# Editing a nanobody against a Dabb family protein

The target, a Dabb family protein from Myxococcia: MIERVVLIKLKPEFATDEQRAAIAETTAATLPQAEGVRALRIGTPADARTRRDWDLCLQVVLDDVDAVERYRVDRVHRAYADEFLKPLMAKIHVFNFERFEAVAVS

The starting binder, a 117-residue nanobody (VHH): QVQLVESGGGLVQSGDSLRLSCTASGRTISEYDVGWYRQAPGKRRELVADIYISGGTYYADSVKGRFTISRDNTKDTVYLQMNSLKPEDTAVYYCNAFEFSEVQNYWGKGTQVTVSS

Co-folded model of the target and the binder:
Amino acid sequence: MIERVVLIKLKPEFATDEQRAAIAETTAATLPQAEGVRALRIGTPADARTRRDWDLCLQVVLDDVDAVERYRVDRVHRAYADEFLKPLMAKIHVFNFERFEAVAVS
Amino acid sequence: QVQLVESGGGLVQSGDSLRLSCTASGRTISEYDVGWYRQAPGKRRELVADIYISGGTYYADSVKGRFTISRDNTKDTVYLQMNSLKPEDTAVYYCNAFEFSEVQNYWGKGTQVTVSS
């Protein structure tokens, strides 16, 4: 399992609470339909320290690195990234991590 | 509700060029990202090229430098210029219109391209 973490800084003109919420809603309605997405979590800044550097966090769960590639070139993801997100963003960082799960002690 | 009609397919020899056309009706082509896909016998349909509403393009690695996608909104038509054709380009070529906000795809019926050695 791969956890793909995406950090997005929006252009100043889009870095508002209203715009962050609207972008999150569009992301939630579209990106889960891309090839291979097992789960999606979307975050907006919880504090001013985070908001200084970042406006959105996407956490996408995919099966493996081959699934990451199929997702990356998928029509839904490409339209989201190249047409929806790219005009709004100032900066993006993308990371792919192998998921490591802890067992809860009850 | 967009209707798509492909044309320009045929039988050609290796090294030849063809231009495919995809003409929209019912809705204007300018409302969609448009792509060309192809399917050879016994294989899955694969992406060849896309052109976005913005004019940006995306190409499969197997066709980069040989194929060019273009859009003419005044004619409601998207073109695929295919140069330096190879036998492995033999397939049925399909036009696809994609609407991002509703995640909807519309397909044409396809046009056959056959490249002989």

The site is helical. It offers nonpolar surface at target V76, A79, Y80 and F84, along with basic R75 and R78 and acidic D82 and E83. The binder's CDR2 meets the charged residues, while CDR3 reaches target R75, T30, Q33 and the nonpolar patch. Numbering is sequential along each chain and follows no antibody scheme.

All structures and binding changes here come from computation, and none is measured at the bench. Each mutant is built on the incumbent, the best binder so far, and compared with it.

## CDR2 and the charged surface

On this prediction, Y58→F would leave binding about the same. Binder Y58 rests against target R78; phenylalanine keeps that contact and also meets target V73, so the hydroxyl seems dispensable. Elsewhere, binder R44 comes near the like-charged target R70. The incumbent stays.

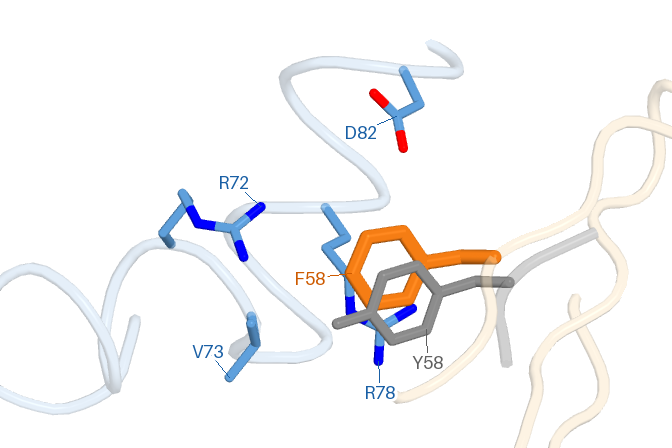
Y58→F with target R72, V73, R78 and D82, showing the old side chain in gray, the new one in orange and target residues in blue. The close-ups each come from a single predicted structure, whose polar contacts are dashed; the description keeps to bonds found in a majority of the models.

For the Y52→K mutant, predicted affinity declines sharply. Binder Y52 hydrogen-bonds to target R78 and D82 and lies against D82 and E83, whereas the mutant cannot be placed reliably. Lysine might seem suited to those acids, but it removes the ring and may bring positive charge too near target R78. The edit is dropped.

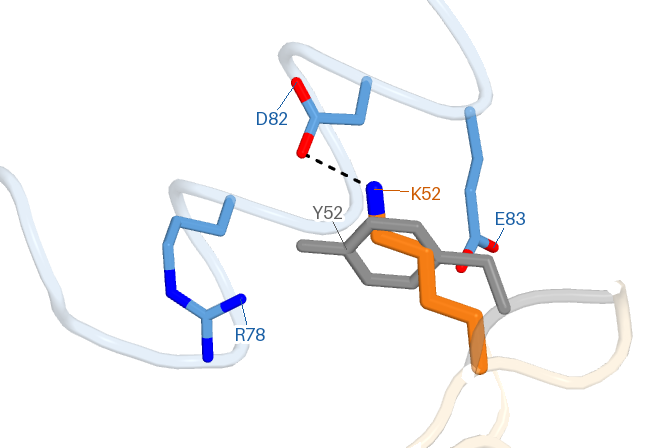
Y52→K with target R78, D82 and E83.

Y52→Q and G56→S on the binder: predicted binding is up on the incumbent. Glutamine keeps the hydrogen bond and packing with target D82 but lets go of R78 and E83, and binder I53 loses its backbone hydrogen bond to target E83. Binder position 56 makes no lasting contact before or after. The contacts do not explain the gain, and neither edit can be credited alone. Both are carried forward.

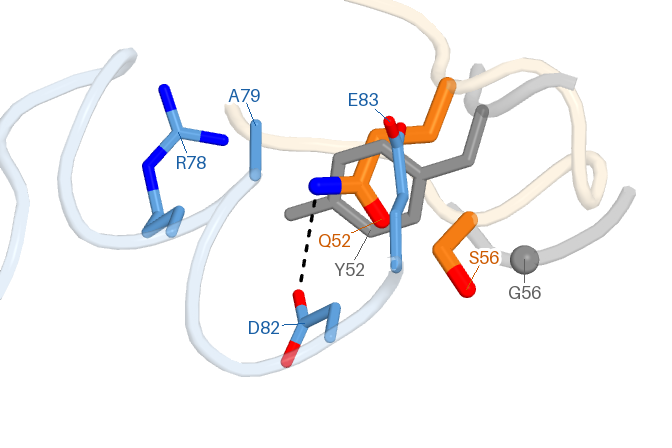
Y52→Q and G56→S with target R78, A79, D82 and E83.

## CDR1 and the nonpolar patch

Modelling suggests that, with D33→I and F100→L, the binder loses much of its affinity. In the incumbent, D33 makes a backbone hydrogen bond to target R75 and sits near the like-charged E83, while binder F100 spreads across target T26, T30, A79, Y80 and F84. The mutant has no dependable pose. Losing the broad ring may outweigh any relief of repulsion, though isoleucine could also be responsible. Neither edit is kept.

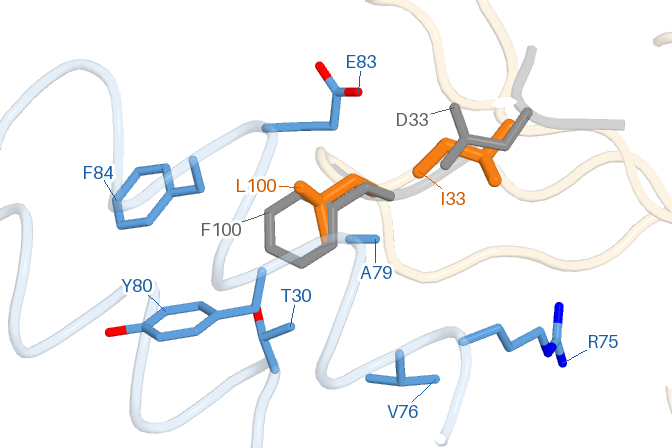
D33→I and F100→L with target T30, R75, V76, A79, Y80, E83 and F84.

G35→F is predicted to make binding far weaker. Binder G35 only grazes target R75, and with phenylalanine the complex becomes uncertain. There is probably no room for a ring where glycine has just a hydrogen. Glycine stays.

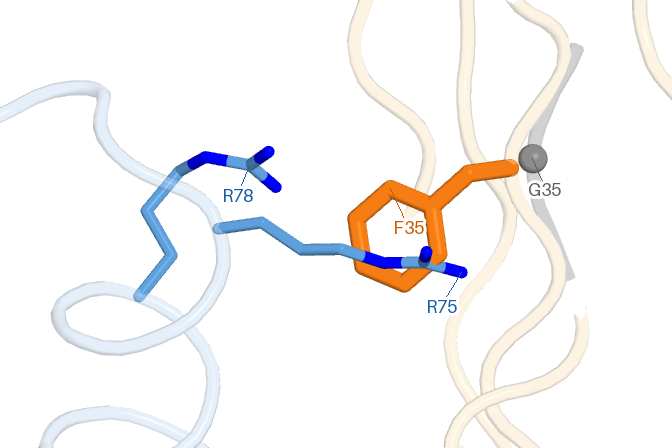
G35→F laid onto the incumbent's pose, with target R75 and R78.

## Around target R75 and R78

For the mutant carrying Q52→L and V103→M, computed affinity improves. Binder position 52 trades its hydrogen bond and packing with target D82 for packing against R78, whose long carbon stem can suit leucine. Methionine keeps valine's contacts with target T30 and Q33 and extends to V76. Binder S54 also picks up a hydrogen bond to target D82. Added nonpolar contact plausibly helps, though the edits' shares are unknown. This mutant becomes the incumbent.

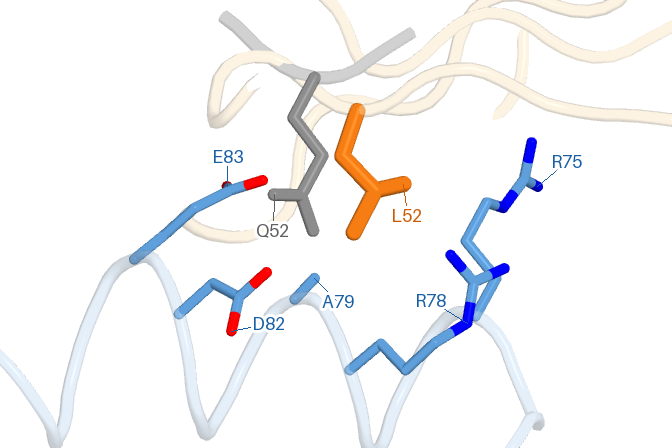
Q52→L with target R75, R78, A79, D82 and E83.

With D50→E and Y58→D on the binder, modelled binding is far below the incumbent's. Binder D50 forms a salt bridge with target R78, and binder Y58 leans on target V73 and R78; the mutant finds no convincing placement. More acid near an arginine sounds attractive, but glutamate's extra length may spoil the bridge, and aspartate offers little of a ring's packing surface. Both edits are discarded.

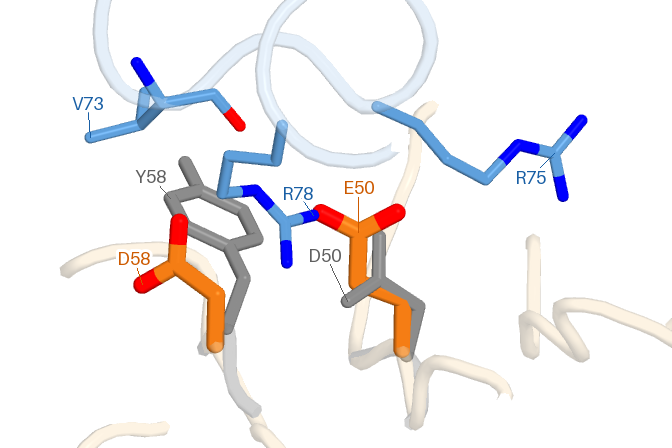
D50→E and Y58→D laid onto the incumbent's pose, with target V73, R75 and R78.

Modelling indicates a large loss of affinity upon T57→D and N96→W. Binder T57 has no consistent partner, while binder N96 hydrogen-bonds to target R75. The mutant's contacts are too uncertain to read. Replacing a small amide with bulky tryptophan is the likelier cause, although the new charge is not ruled out. The incumbent stands.

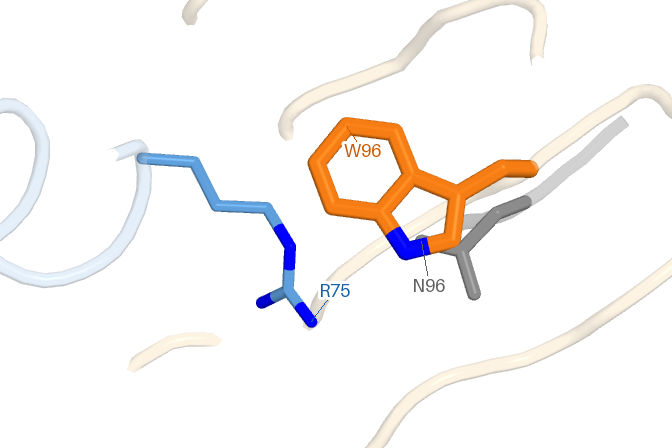
N96→W with target R75.

On this prediction, L52→Y would weaken binding greatly. Binder L52 lies along target R78, and restoring the starting tyrosine leaves no trustworthy pose. Tyrosine fits in the starting binder, which differs from this mutant only at positions 56 and 103. Its fit therefore seems to depend on context, perhaps because binder S56 or M103 changes how the loops settle. Leucine is retained.

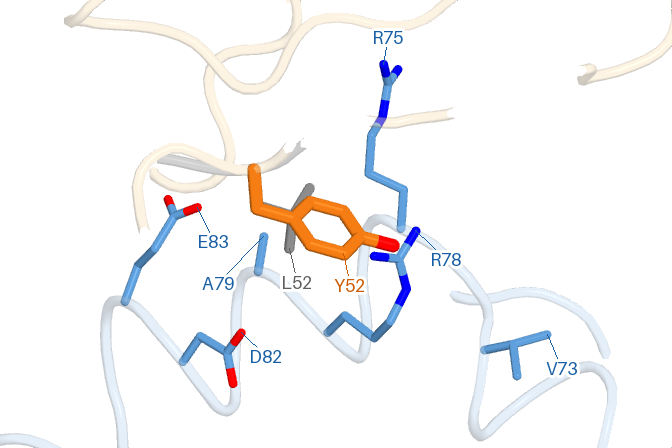
L52→Y laid onto the incumbent's pose, with target V73, R75, R78, A79, D82 and E83.

For the D33→E and S54→N mutant, expected affinity falls steeply. Binder D33 is already close to target E83, and binder S54 hydrogen-bonds to target D82. No clear arrangement emerges after the edits. A longer acid could increase repulsion, or asparagine could miss the geometry of serine's bond. Neither goes forward.

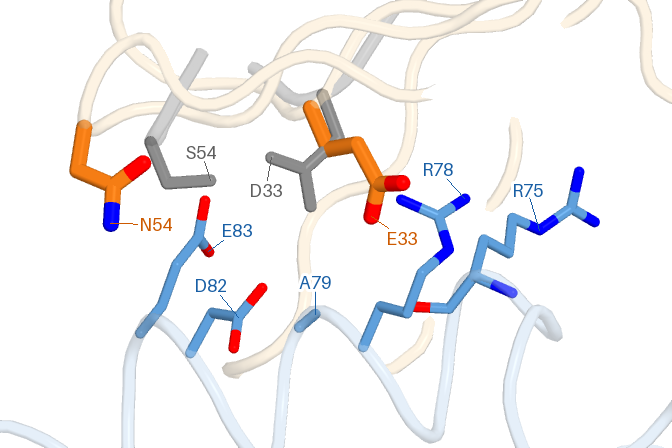
D33→E and S54→N with target R75, R78, A79, D82 and E83.

## CDR3 and the aromatic contacts

F98→Q and M103→N on the binder: computed binding is down by a wide margin. In the incumbent, F98 covers target R75 and A79, and M103 meets target T30, Q33 and V76. The mutant cannot be positioned with confidence, plausibly because polar amides are costly to bury in place of nonpolar side chains. The pair is set aside.

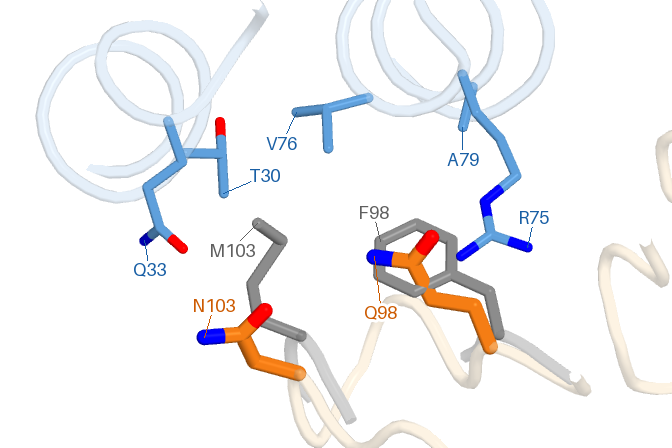
F98→Q and M103→N laid onto the incumbent's pose, with target T30, Q33, R75, V76 and A79.

Modelling suggests that Y58→W and F98→Y cost the binder a great deal of affinity. The incumbent's Y58 touches target V73 and R78, and its F98 touches target R75 and A79. Both replacements are aromatic, yet the pose is unresolved. The larger indole or the added hydroxyl may fit poorly. The incumbent is unchanged.

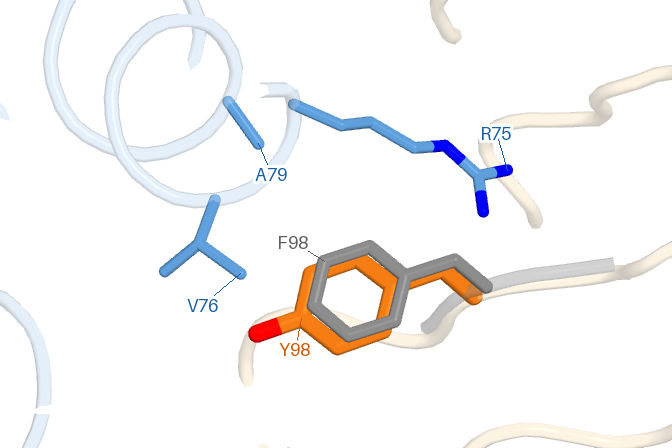
F98→Y with target R75, V76 and A79.

On this prediction, N105→Q would make binding stronger. Binder N105 only brushes target R75, whereas glutamine hydrogen-bonds to it. An extra methylene probably brings the same amide within reach. Binder S56 also gains a backbone hydrogen bond to target R78. The edit joins the incumbent.

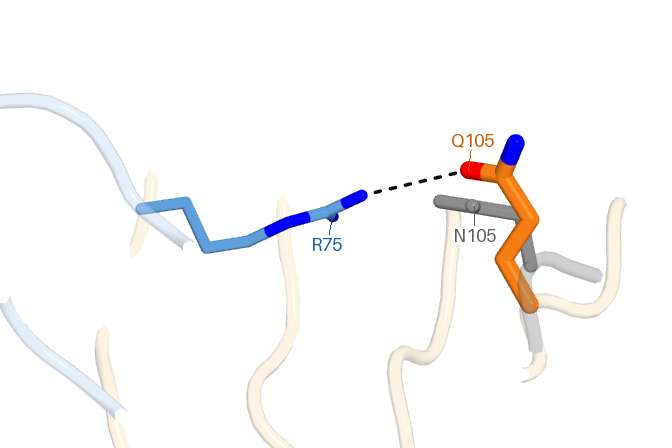
N105→Q with target R75.

For the F98→Y and F100→L mutant, predicted affinity drops heavily. Tyrosine keeps binder F98's packing against target R75. Leucine keeps binder F100's contacts with target A79 and Y80 but loses T30 and F84, and binder M103 also slips off target T30. Reduced coverage of this patch is a reasonable explanation, though the new hydroxyl may contribute. Both phenylalanines stay.

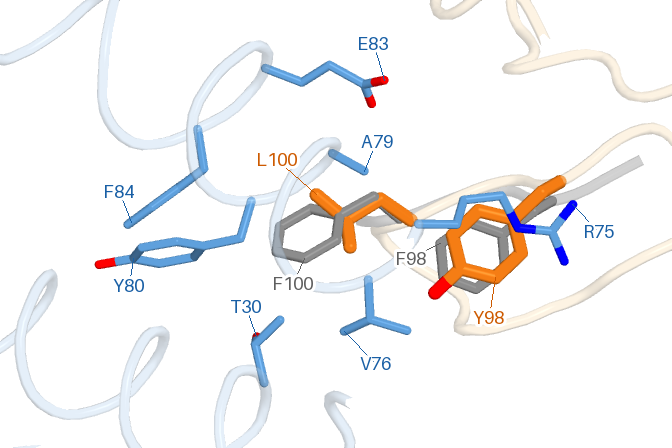
F98→Y and F100→L with target T30, R75, V76, A79, Y80, E83 and F84.

## CDR1 and CDR2 near target E83 and R78

With Y32→F and I53→K on the binder, predicted binding is roughly level with the incumbent's. Neither ring at binder position 32 engages the target consistently. Lysine keeps isoleucine's packing against target E83 and adds a salt bridge to it, whose benefit may be offset by the cost of stripping water from the charges. The edits are not adopted.

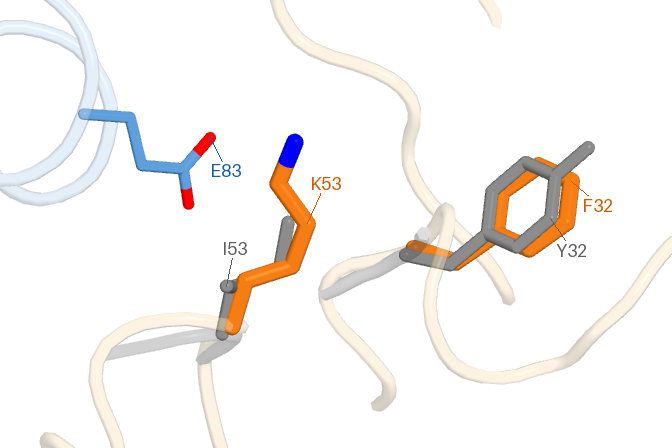
Y32→F and I53→K with target E83.

Modelling points to a large loss of affinity upon D50→N and L52→T. Both incumbent residues engage target R78, the aspartate through a salt bridge and the leucine through packing, and the mutant has no reliable placement. Removing the charge and shortening the neighboring side chain may each loosen the hold on that arginine. The incumbent remains.

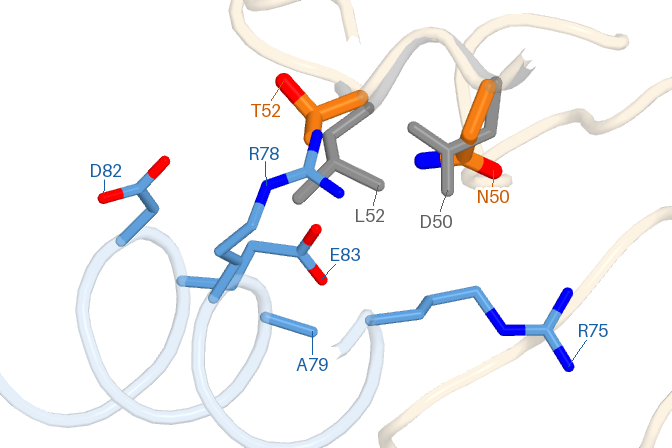
D50→N and L52→T laid onto the incumbent's pose, with target R75, R78, A79, D82 and E83.

## The whole interface

The best design carries Y52→L, G56→S, V103→M and N105→Q. It is predicted to bind far better than the starting binder, and its interface is modelled with confidence.

Its sequence: QVQLVESGGGLVQSGDSLRLSCTASGRTISEYDVGWYRQAPGKRRELVADILISGSTYYADSVKGRFTISRDNTKDTVYLQMNSLKPEDTAVYYCNAFEFSEMQQYWGKGTQVTVSS

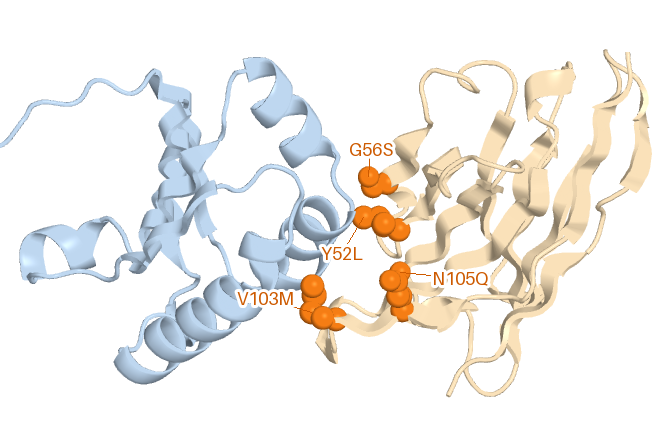
The final complex, with the target in pale blue, the binder in pale orange and side chains that differ from the start as orange spheres.

The predictions favor a binder that surrounds target R75 and R78 with both polar bonds and packing. For target R75, that means amides at binder N96 and Q105 and a phenyl ring at F98; glutamine at 105 is the only gain traced to a single edit. For target R78, it means a short acid at binder D50, an aliphatic side chain at L52 and a small hydrogen-bonding residue at S56. Nearby, binder S54 offers a hydroxyl to target D82, and tyrosine or phenylalanine at binder position 58 covers target V73.

They also favor broad nonpolar coverage from CDR3, with the ring of binder F100 over target T30, A79, Y80 and F84, and the flexible chain of binder M103 reaching target V76.

On the binder, the predictions argue against a bulky ring at 35, lysine at 52, and tyrosine at 52 once S56 and M103 are present. With less certainty, because the edits come in pairs, they disfavor longer acids at 33 or 50, a neutral residue at 50, aspartate or tryptophan at 58, tryptophan at 96, more polar side chains at 98 or 103, and leucine at 100. An added salt bridge to target E83 brings no evident predicted benefit, so side-chain length and shape appear to matter at least as much as matching charge.